Side-chain replacements in a minibinder against a CopG family regulator

The target was a CopG family transcriptional regulator from Nostocaceae, or possibly one domain of it: MQSKFFVSVKEKEKIFCTELVKHGVKYETAIKAARILASGQPDELLTVDEIIIVKEACEKWSVQKKRIKRLKSLIEDLA

The starting design was an 89-residue minibinder: MSKKELKEFLKGLVESAESIIEIDIEYVEEYGLEDMLEYTIRQLKRLIRELEKVMNSEEFSKKEEKIMELVKEMLEDLLKEFEEELEEN

Modelled complex:
Amino acid sequence: MQSKFFVSVKEKEKIFCTELVKHGVKYETAIKAARILASGQPDELLTVDEIIIVKEACEKWSVQKKRIKRLKSLIEDLA
Amino acid sequence: MSKKELKEFLKGLVESAESIIEIDIEYVEEYGLEDMLEYTIRQLKRLIRELEKVMNSEEFSKKEEKIMELVKEMLEDLLKEFEEELEEN
């Protein structure tokens, strides 16, 4: 047992996938992106297709999270 | 409807949407993606109908109308995404 991780690779996959789908990323894309993210491989070792998958998922996740956060803030400002 | 009641309604709606779109991977593994997507779609449609009912029930301020429209747009965009995913499977 040489790993020092507090969270297993499979648990990381689940966490990443849950966050991606929570913010509107399609399940099949979220699974692929989560697997790549949980692997811990540096970007230099990823294929072009893998980079595209992760980039698209992360961009969509960021947009949806920001949109939800903005709506919550606007609602809180109602009197 | 009071301003406080509207605020609490909209907060609950957005929180419900967050909960509804949170896909449980274990659920998908046990019951299948199609069943999860169909449930999610059904619940998003319910939230949209509830919001539309409130929006049509009385006159609201311009600020209130704008915020309700933004929430509706968010729900409709999410619904479209899940409907597209269901059709692809």
């Amino acid at each position: 047992m040489q790993s020092k991780f507090f969270v297993s690779v499979k648990e990381k996959e689940k966490i990443f996938c849950t966050e991606l789908v929570k913010h509107g990323v399609k399940y099949e894309t979220a699974i692929k992106a989560a697997r790549i993210l949980a692997s811990g491989q540096p970007d230099e070792l990823l294929t072009v297709d893998e980079i595209i998958i992760v980039k698209e998922a992360c961009e969509k996740w960021s947009v949806q999270k920001k949109r939800i956060k903005r709506l919550k803030s606007l609602i809180e400002d109602l009197a | 409807m009071s301003k406080k009641e509207l605020k609490e309604f909209l907060k609950g709606l957005v929180e419900s949407a967050e909960s509804i779109i949170e896909i449980d991977i274990e659920y998908v593994e046990e019951y299948g993606l199609e069943d999860m997507l169909e449930y999610t779609i059904r619940q998003l449609k319910r939230l949209i109908r509830e919001l539309e009912k409130v929006m049509n029930s009385e006159e609201f301020s311009k600020k209130e109308e704008k915020i309700m429209e933004l929430v509706k747009e968010m729900l409709e965009d999410l619904l479209k995404e899940f409907e597209e995913e269901l059709e692809e499977n």

The site had two main parts. The target's C-terminal stretch offered hydrophobic Leu71, Leu74, Ile75 and Leu78, flanked by charged Arg67, Lys72 and Glu76, while a second patch ran from target Lys14 through a loop to Tyr27. The binder's first and third helices made most of the contacts. All structures and effects on binding described here were computed, not measured. Each round altered the best design so far, called the parent sequence.

Round 1 made the replacement L78Y in the third helix, and the design was predicted to bind far better. Binder Leu78 had only grazed target Gln64, whereas tyrosine packed against it, and binder Val71 gained a contact with target Leu71. The longer aromatic side chain probably filled space that leucine could not reach. This variant became the parent sequence.

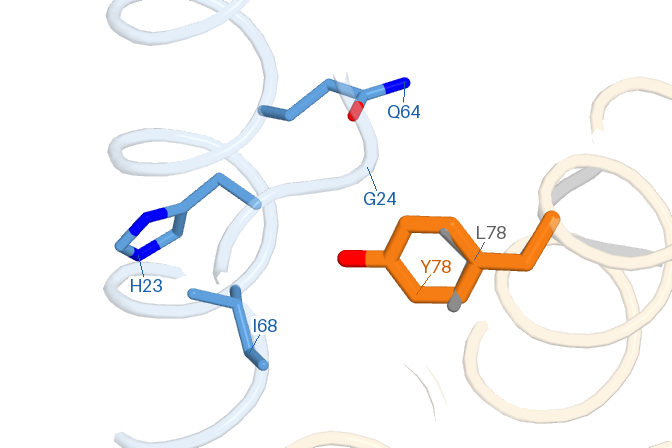
L78Y is shown with the old side chain in gray, the new one in orange, and target His23, Gly24, Gln64 and Ile68 in blue. Each close-up shows one of several predicted models, with close polar atoms joined by dashes; the discussion ignores those that don't recur across predictions.

Round 2 combined E64A and E81L, both in the third helix, and the model rated binding more likely. Binder position 64 brushed target Leu78 before and after. Position 81 traded a salt bridge with target Lys60 for packing against the target loop at Gly24 and Lys26. Leucine may suit the nonpolar stem of that lysine, but neither replacement was tested alone. Both were carried forward.

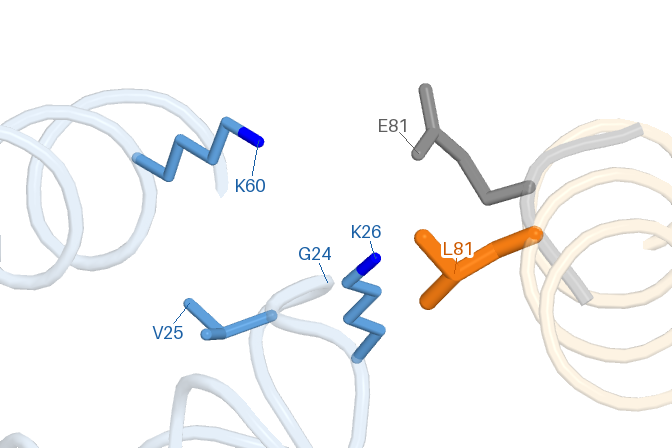
E81L is shown with target Gly24, Val25, Lys26 and Lys60.

Round 3 paired E15D with N89Q and left predicted binding about the same. Neither acid at position 15, in the binder's first helix, held a steady contact, and the binder's terminal residue only skimmed target Glu28 in either form. Such conservative changes at the margins presumably had little to act on, and the parent sequence stayed.

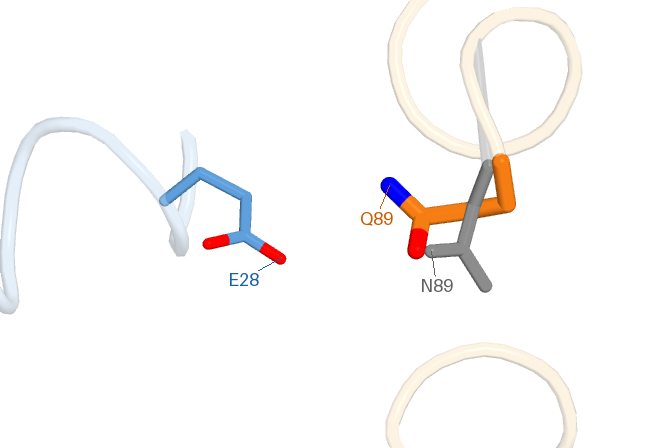
N89Q is shown with target Glu28.

Round 4 tried K7Q in the first helix, which made binding far less likely, by the model. Binder Lys7 had lain against target Ile75 and Glu76, forming a salt bridge and a backbone hydrogen bond with the latter. Glutamine still bonded to the target backbone, but lost the salt bridge and packing with Glu76. Binder Glu26 also lost its bridge to target Lys14, so the cost may have been partly indirect. The replacement was dropped.

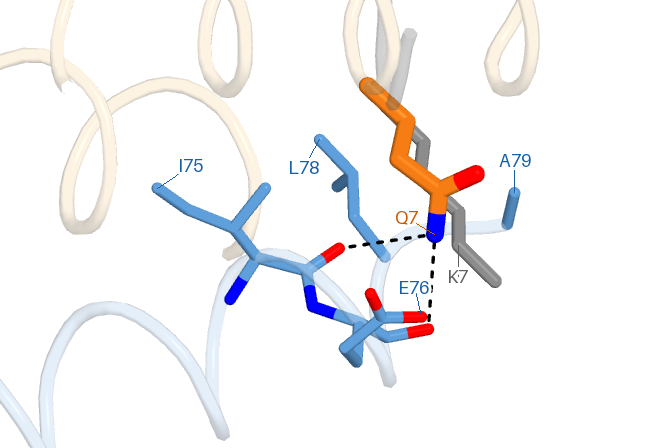
K7Q is shown with target Ile75, Glu76, Leu78 and Ala79.

In round 5, K7R was predicted to bind about as well as the parent sequence, which was retained. Arginine lay along target Ile75, Glu76 and Ala79 without the lysine's salt bridge or hydrogen bond. That particular bridge therefore seemed dispensable when a long, positive side chain still covered this stretch.

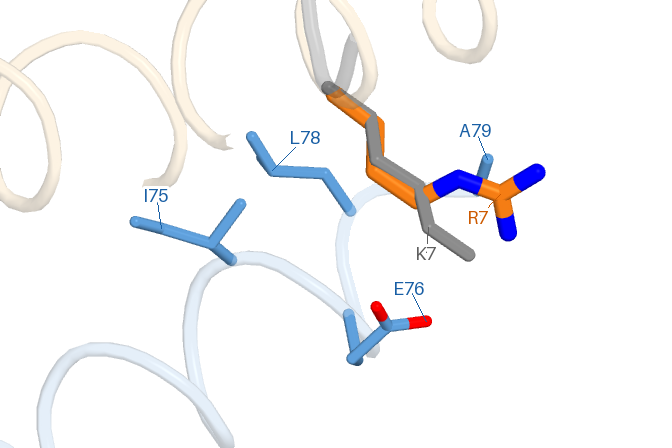
K7R is shown beside target Ile75, Glu76, Leu78 and Ala79.

Round 6 introduced I25Y and A64L, and predicted binding was far worse. Ile25, in the binder's first helix, had nestled among target Glu13, Lys14, Cys17 and Ile31. Tyrosine left that cluster for target Tyr27, perhaps because its ring did not fit. Binder Leu64 reached target Leu78, but binder Leu6 lost its hold on the same residue. Either replacement could have done the damage, and neither was kept.

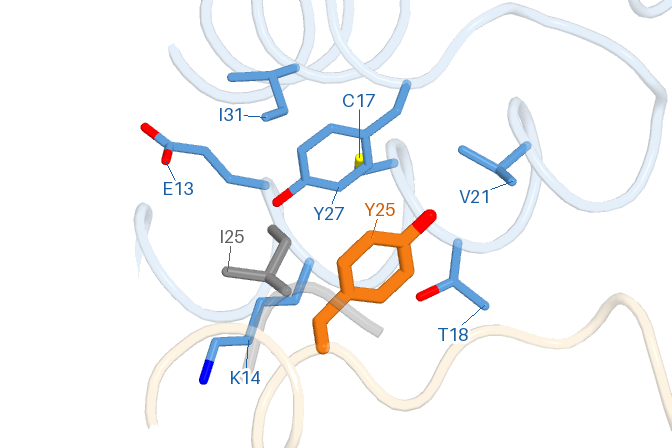
I25Y is shown with target residues including Glu13, Lys14, Cys17, Tyr27 and Ile31.

Round 7 brought I23T and L81M, with no appreciable change in the modelled likelihood of binding. Binder Ile23, in the first helix, had touched target Val21 and Tyr27, while the smaller, polar threonine found no lasting partner. Binder Met81 kept the leucine's loop contacts and added target Val25. The effects may both have been small or may have cancelled, and the parent sequence stood.

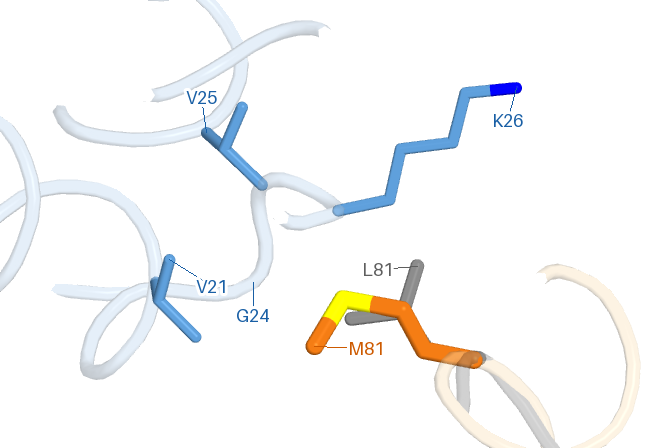
L81M is shown with target Val21, Gly24, Val25 and Lys26.

With L6S and Y78I in round 8, the design was far less likely to bind, by the model. Serine at position 6, in the first helix, gave up the hydrophobic contact with target Leu78. Binder Tyr78 had by now been resting on target Lys22 and hydrogen bonding to its backbone and to target Gln64. Isoleucine, with no ring or hydroxyl, scarcely reached Gln64. Both losses plausibly mattered, and the pair was discarded.

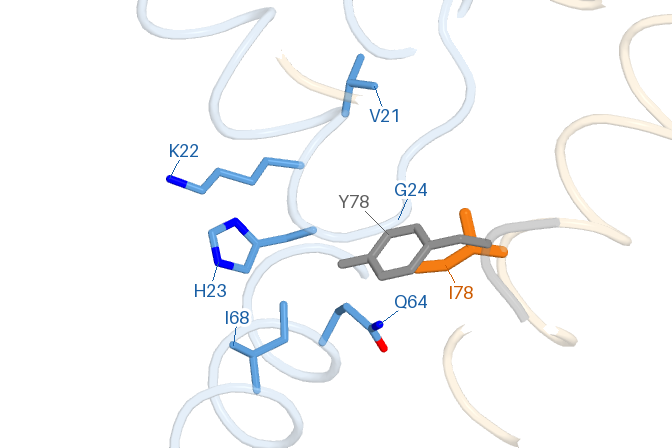
Y78I is shown with target residues including Lys22, Gly24 and Gln64.

Round 9 tested L81V alone, and the prediction hardly moved. Valine kept the contact with target Lys26 but not with Gly24, which binder Tyr78 picked up. Together with the methionine variant, this suggested that position 81 accepted nonpolar side chains of several sizes. Leucine remained in the parent sequence.

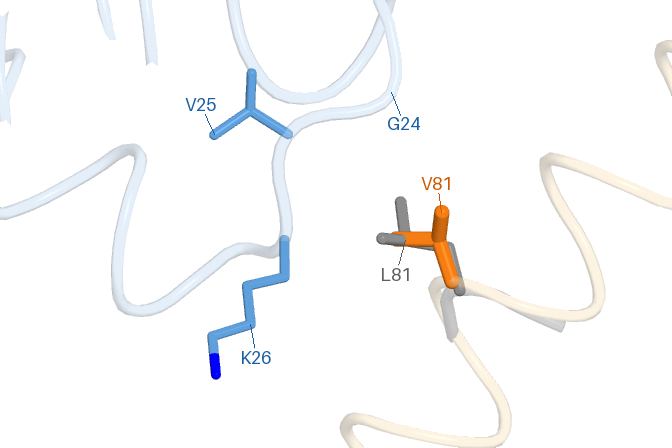
L81V is shown with target Gly24, Val25 and Lys26.

Round 10 made the replacement K7S, which was predicted to bind worse and was not kept. Serine bonded to the backbone of target Ile75 and touched Ala79, but made none of the lysine's contacts with Glu76. Like glutamine, it lacked positive charge and did not pack against that glutamate, which may explain the decline in this parent sequence. The contacts did not explain why serine cost less than glutamine.

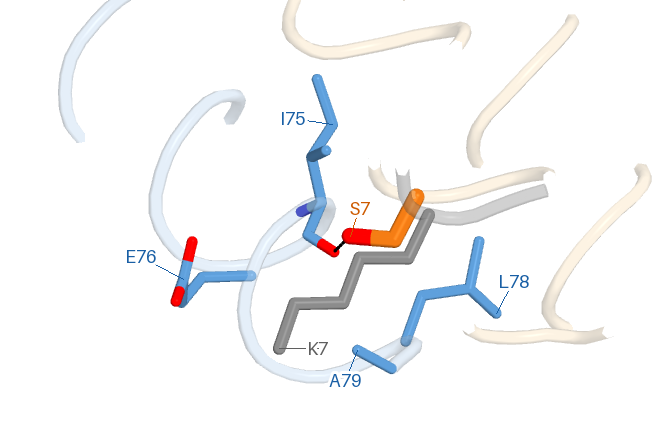
K7S is shown with target Ile75, Glu76, Leu78 and Ala79.

Round 11 joined I25L to L81M, and the model judged binding far less likely. Binder Leu25 retained most of the isoleucine's neighbors but lost target Cys17, and the salt bridges from binder Asp24 and Glu26 to target Lys14 both disappeared. Binder Met81 made the same contacts as in round 7, where it had been tolerated. Suspicion thus fell on position 25, where moving the side chain's branch point may have shifted the helix against the target. Neither replacement was adopted.

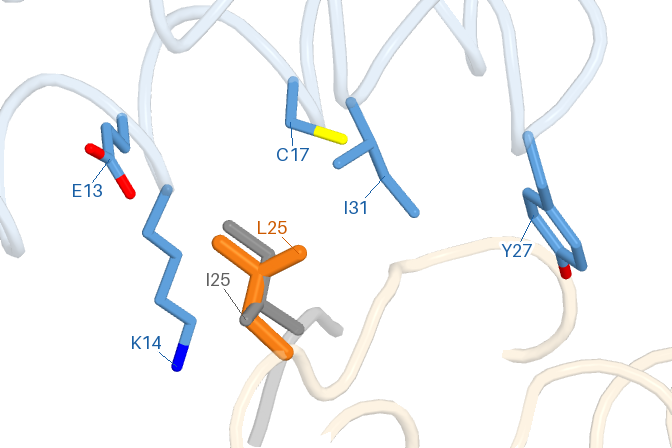
I25L is shown with target Glu13, Lys14, Cys17, Tyr27 and Ile31.

Round 12 placed A64L and I67W in the third helix, giving a design predicted to bind far worse. Tryptophan touched target Leu74 and Leu78, just as isoleucine had. As in round 6, binder Leu64 met target Leu78 while binder Leu6 lost it, and here binder Lys63 also lost its hydrogen bond to the backbone of target Asp77. Crowding was a reasonable inference, though it could not be pinned on one replacement. Both were dropped.

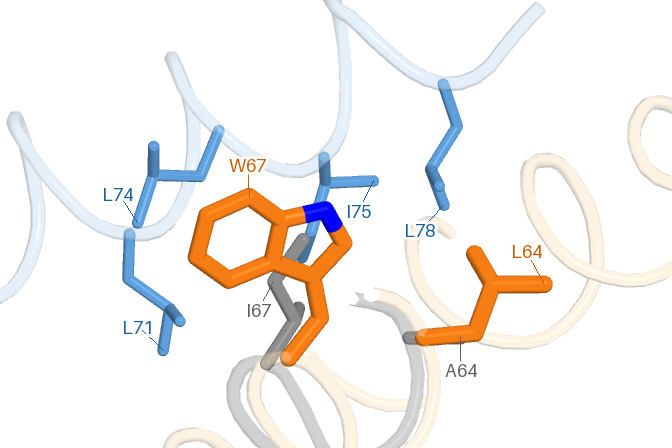
I67W and A64L are shown with target Leu71, Leu74, Ile75 and Leu78.

In round 13, E18K and L33K made the design far less likely to bind, by the model. Glu18, in the binder's first helix, had formed a salt bridge with target Lys72. Lysine there touched target Lys22 but put a positive charge near Lys72, and a new bridge from binder Glu15 to Lys72 did not rescue the design. In the second helix, Lys33 kept the leucine's contact with target Tyr27 but not with Glu28. Repulsion at position 18 seemed the likelier culprit, and the parent sequence was unchanged.

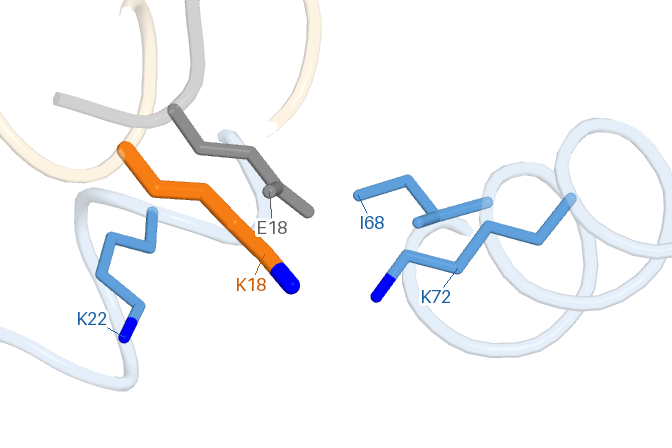
E18K is shown with target Lys22, Ile68 and Lys72.

Round 14 combined D24F with N89Q, and the result was predicted to bind better. Binder Asp24, in the first helix, had paired with target Lys14. Phenylalanine instead lay against target Tyr27, a natural partner for an aromatic ring, while binder Gln89 hydrogen bonded to target Glu28. The pose adjusted too, with binder Lys7 gaining target Ala79 and binder Ile23 leaving target Val21 and Tyr27. N89Q had shown no benefit in round 3, which pointed toward Phe24, but the glutamine's new bond could also have helped. Both entered the parent sequence.

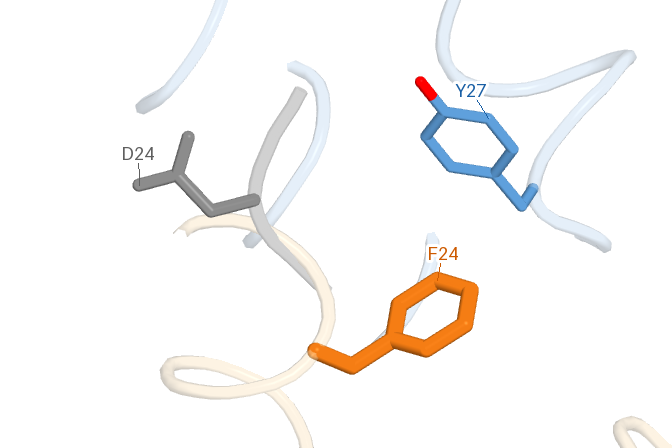
D24F is shown with target Tyr27, with the old binder laid onto the new pose.

Round 15 tried E22H in the first helix, and binding was about as likely as before, by the model. Binder Glu22 had packed and formed a salt bridge with target Lys22, whereas histidine merely brushed target Thr18. The bridge may have been worth little, or new packing by binder Lys7 and Ile25 may have offset its loss. Glutamate was retained.

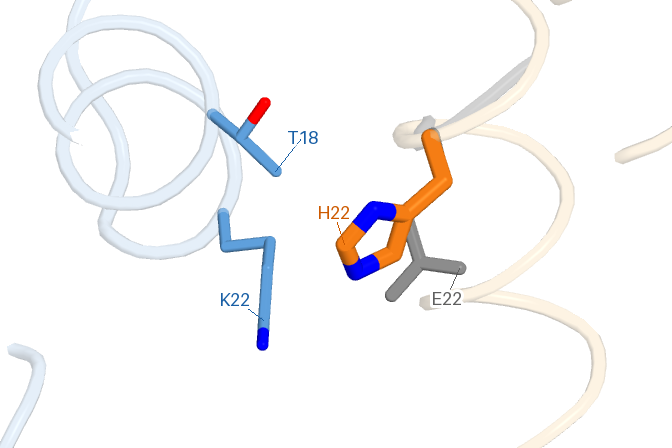
E22H is shown with target Thr18 and Lys22.

Round 16 applied K7Q and A64E, and predicted binding stayed about level. Glutamine again bonded to the backbone of target Ile75 and Glu76 without a salt bridge, and binder Glu64, like alanine, hardly touched target Leu78. These contacts did not explain the contrast with round 4. The newer parent sequence or the accompanying glutamate may have cushioned the change, so the value of binder Lys7 apparently depended on context. Neither replacement was carried forward.

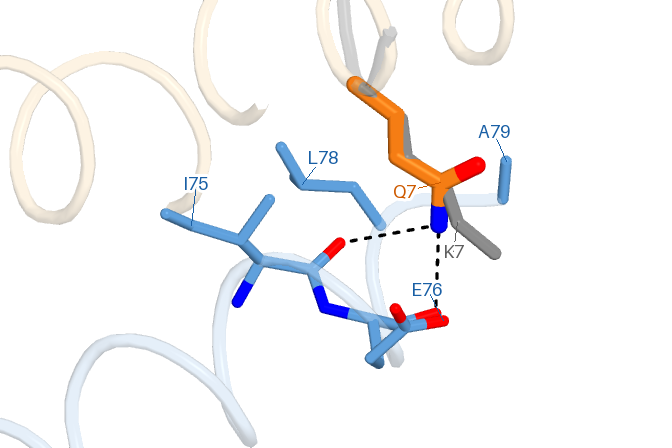
K7Q is shown beside target Ile75, Glu76, Leu78 and Ala79.

Round 17 tested L33K alone, and the design was predicted to bind about equally well, leaving the parent sequence in place. The lysine still rested on target Tyr27, and a salt bridge to target Glu28 took the place of leucine's packing there. This strengthened the case against E18K in round 13, although the parent sequence had differed and that bridge had not formed then.

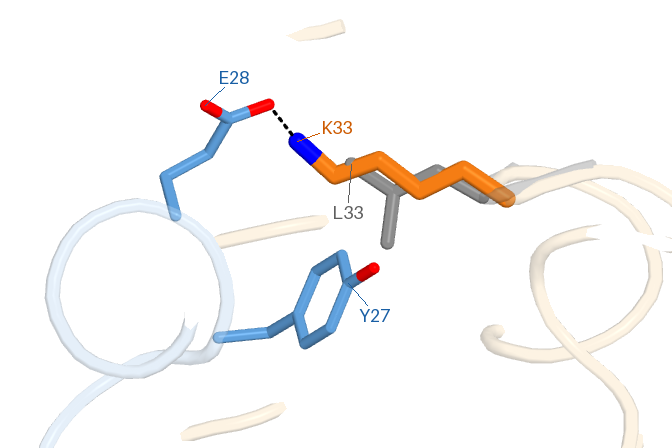
L33K is shown with target Tyr27 and Glu28.

The best design overall came from round 14 and carried D24F, E64A, L78Y, E81L and N89Q. It had a confidently modelled interface and was predicted to bind far better than the start.

Its sequence was: MSKKELKEFLKGLVESAESIIEIFIEYVEEYGLEDMLEYTIRQLKRLIRELEKVMNSEEFSKKAEKIMELVKEMLEDYLKLFEEELEEQ

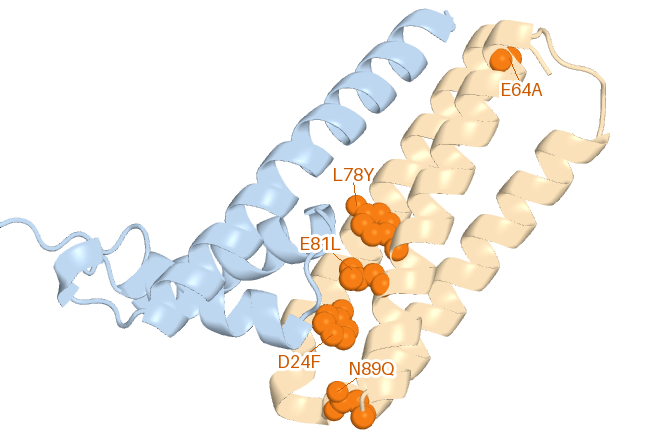
The whole final complex is shown with the target in pale blue, the binder in pale orange, and side chains that differ from the start as orange spheres.

Against this target, the predictions favored aromatic and nonpolar side chains around the stretch from target Lys22 to Tyr27. Tyrosine at binder position 78 had the clearest support. Phenylalanine at 24, glutamine at 89 and leucine at 81 were favored as members of pairs, with valine or methionine also tolerated at 81. Isoleucine was the safest choice at 25, since designs carrying tyrosine or even leucine there fared far worse.

Along the target's C-terminal stretch, the predictions favored binder Leu6 and Ile67, with lysine or arginine as the dependable choice at position 7 and an acid at 18 facing target Lys72. Binder positions 15, 22, 23 and 33 appeared more forgiving. The changes to avoid, each inferred from paired replacements, were added hydrophobic bulk at 64 and 67, a small polar residue at 6, loss of the tyrosine at 78, and a positive charge at 18.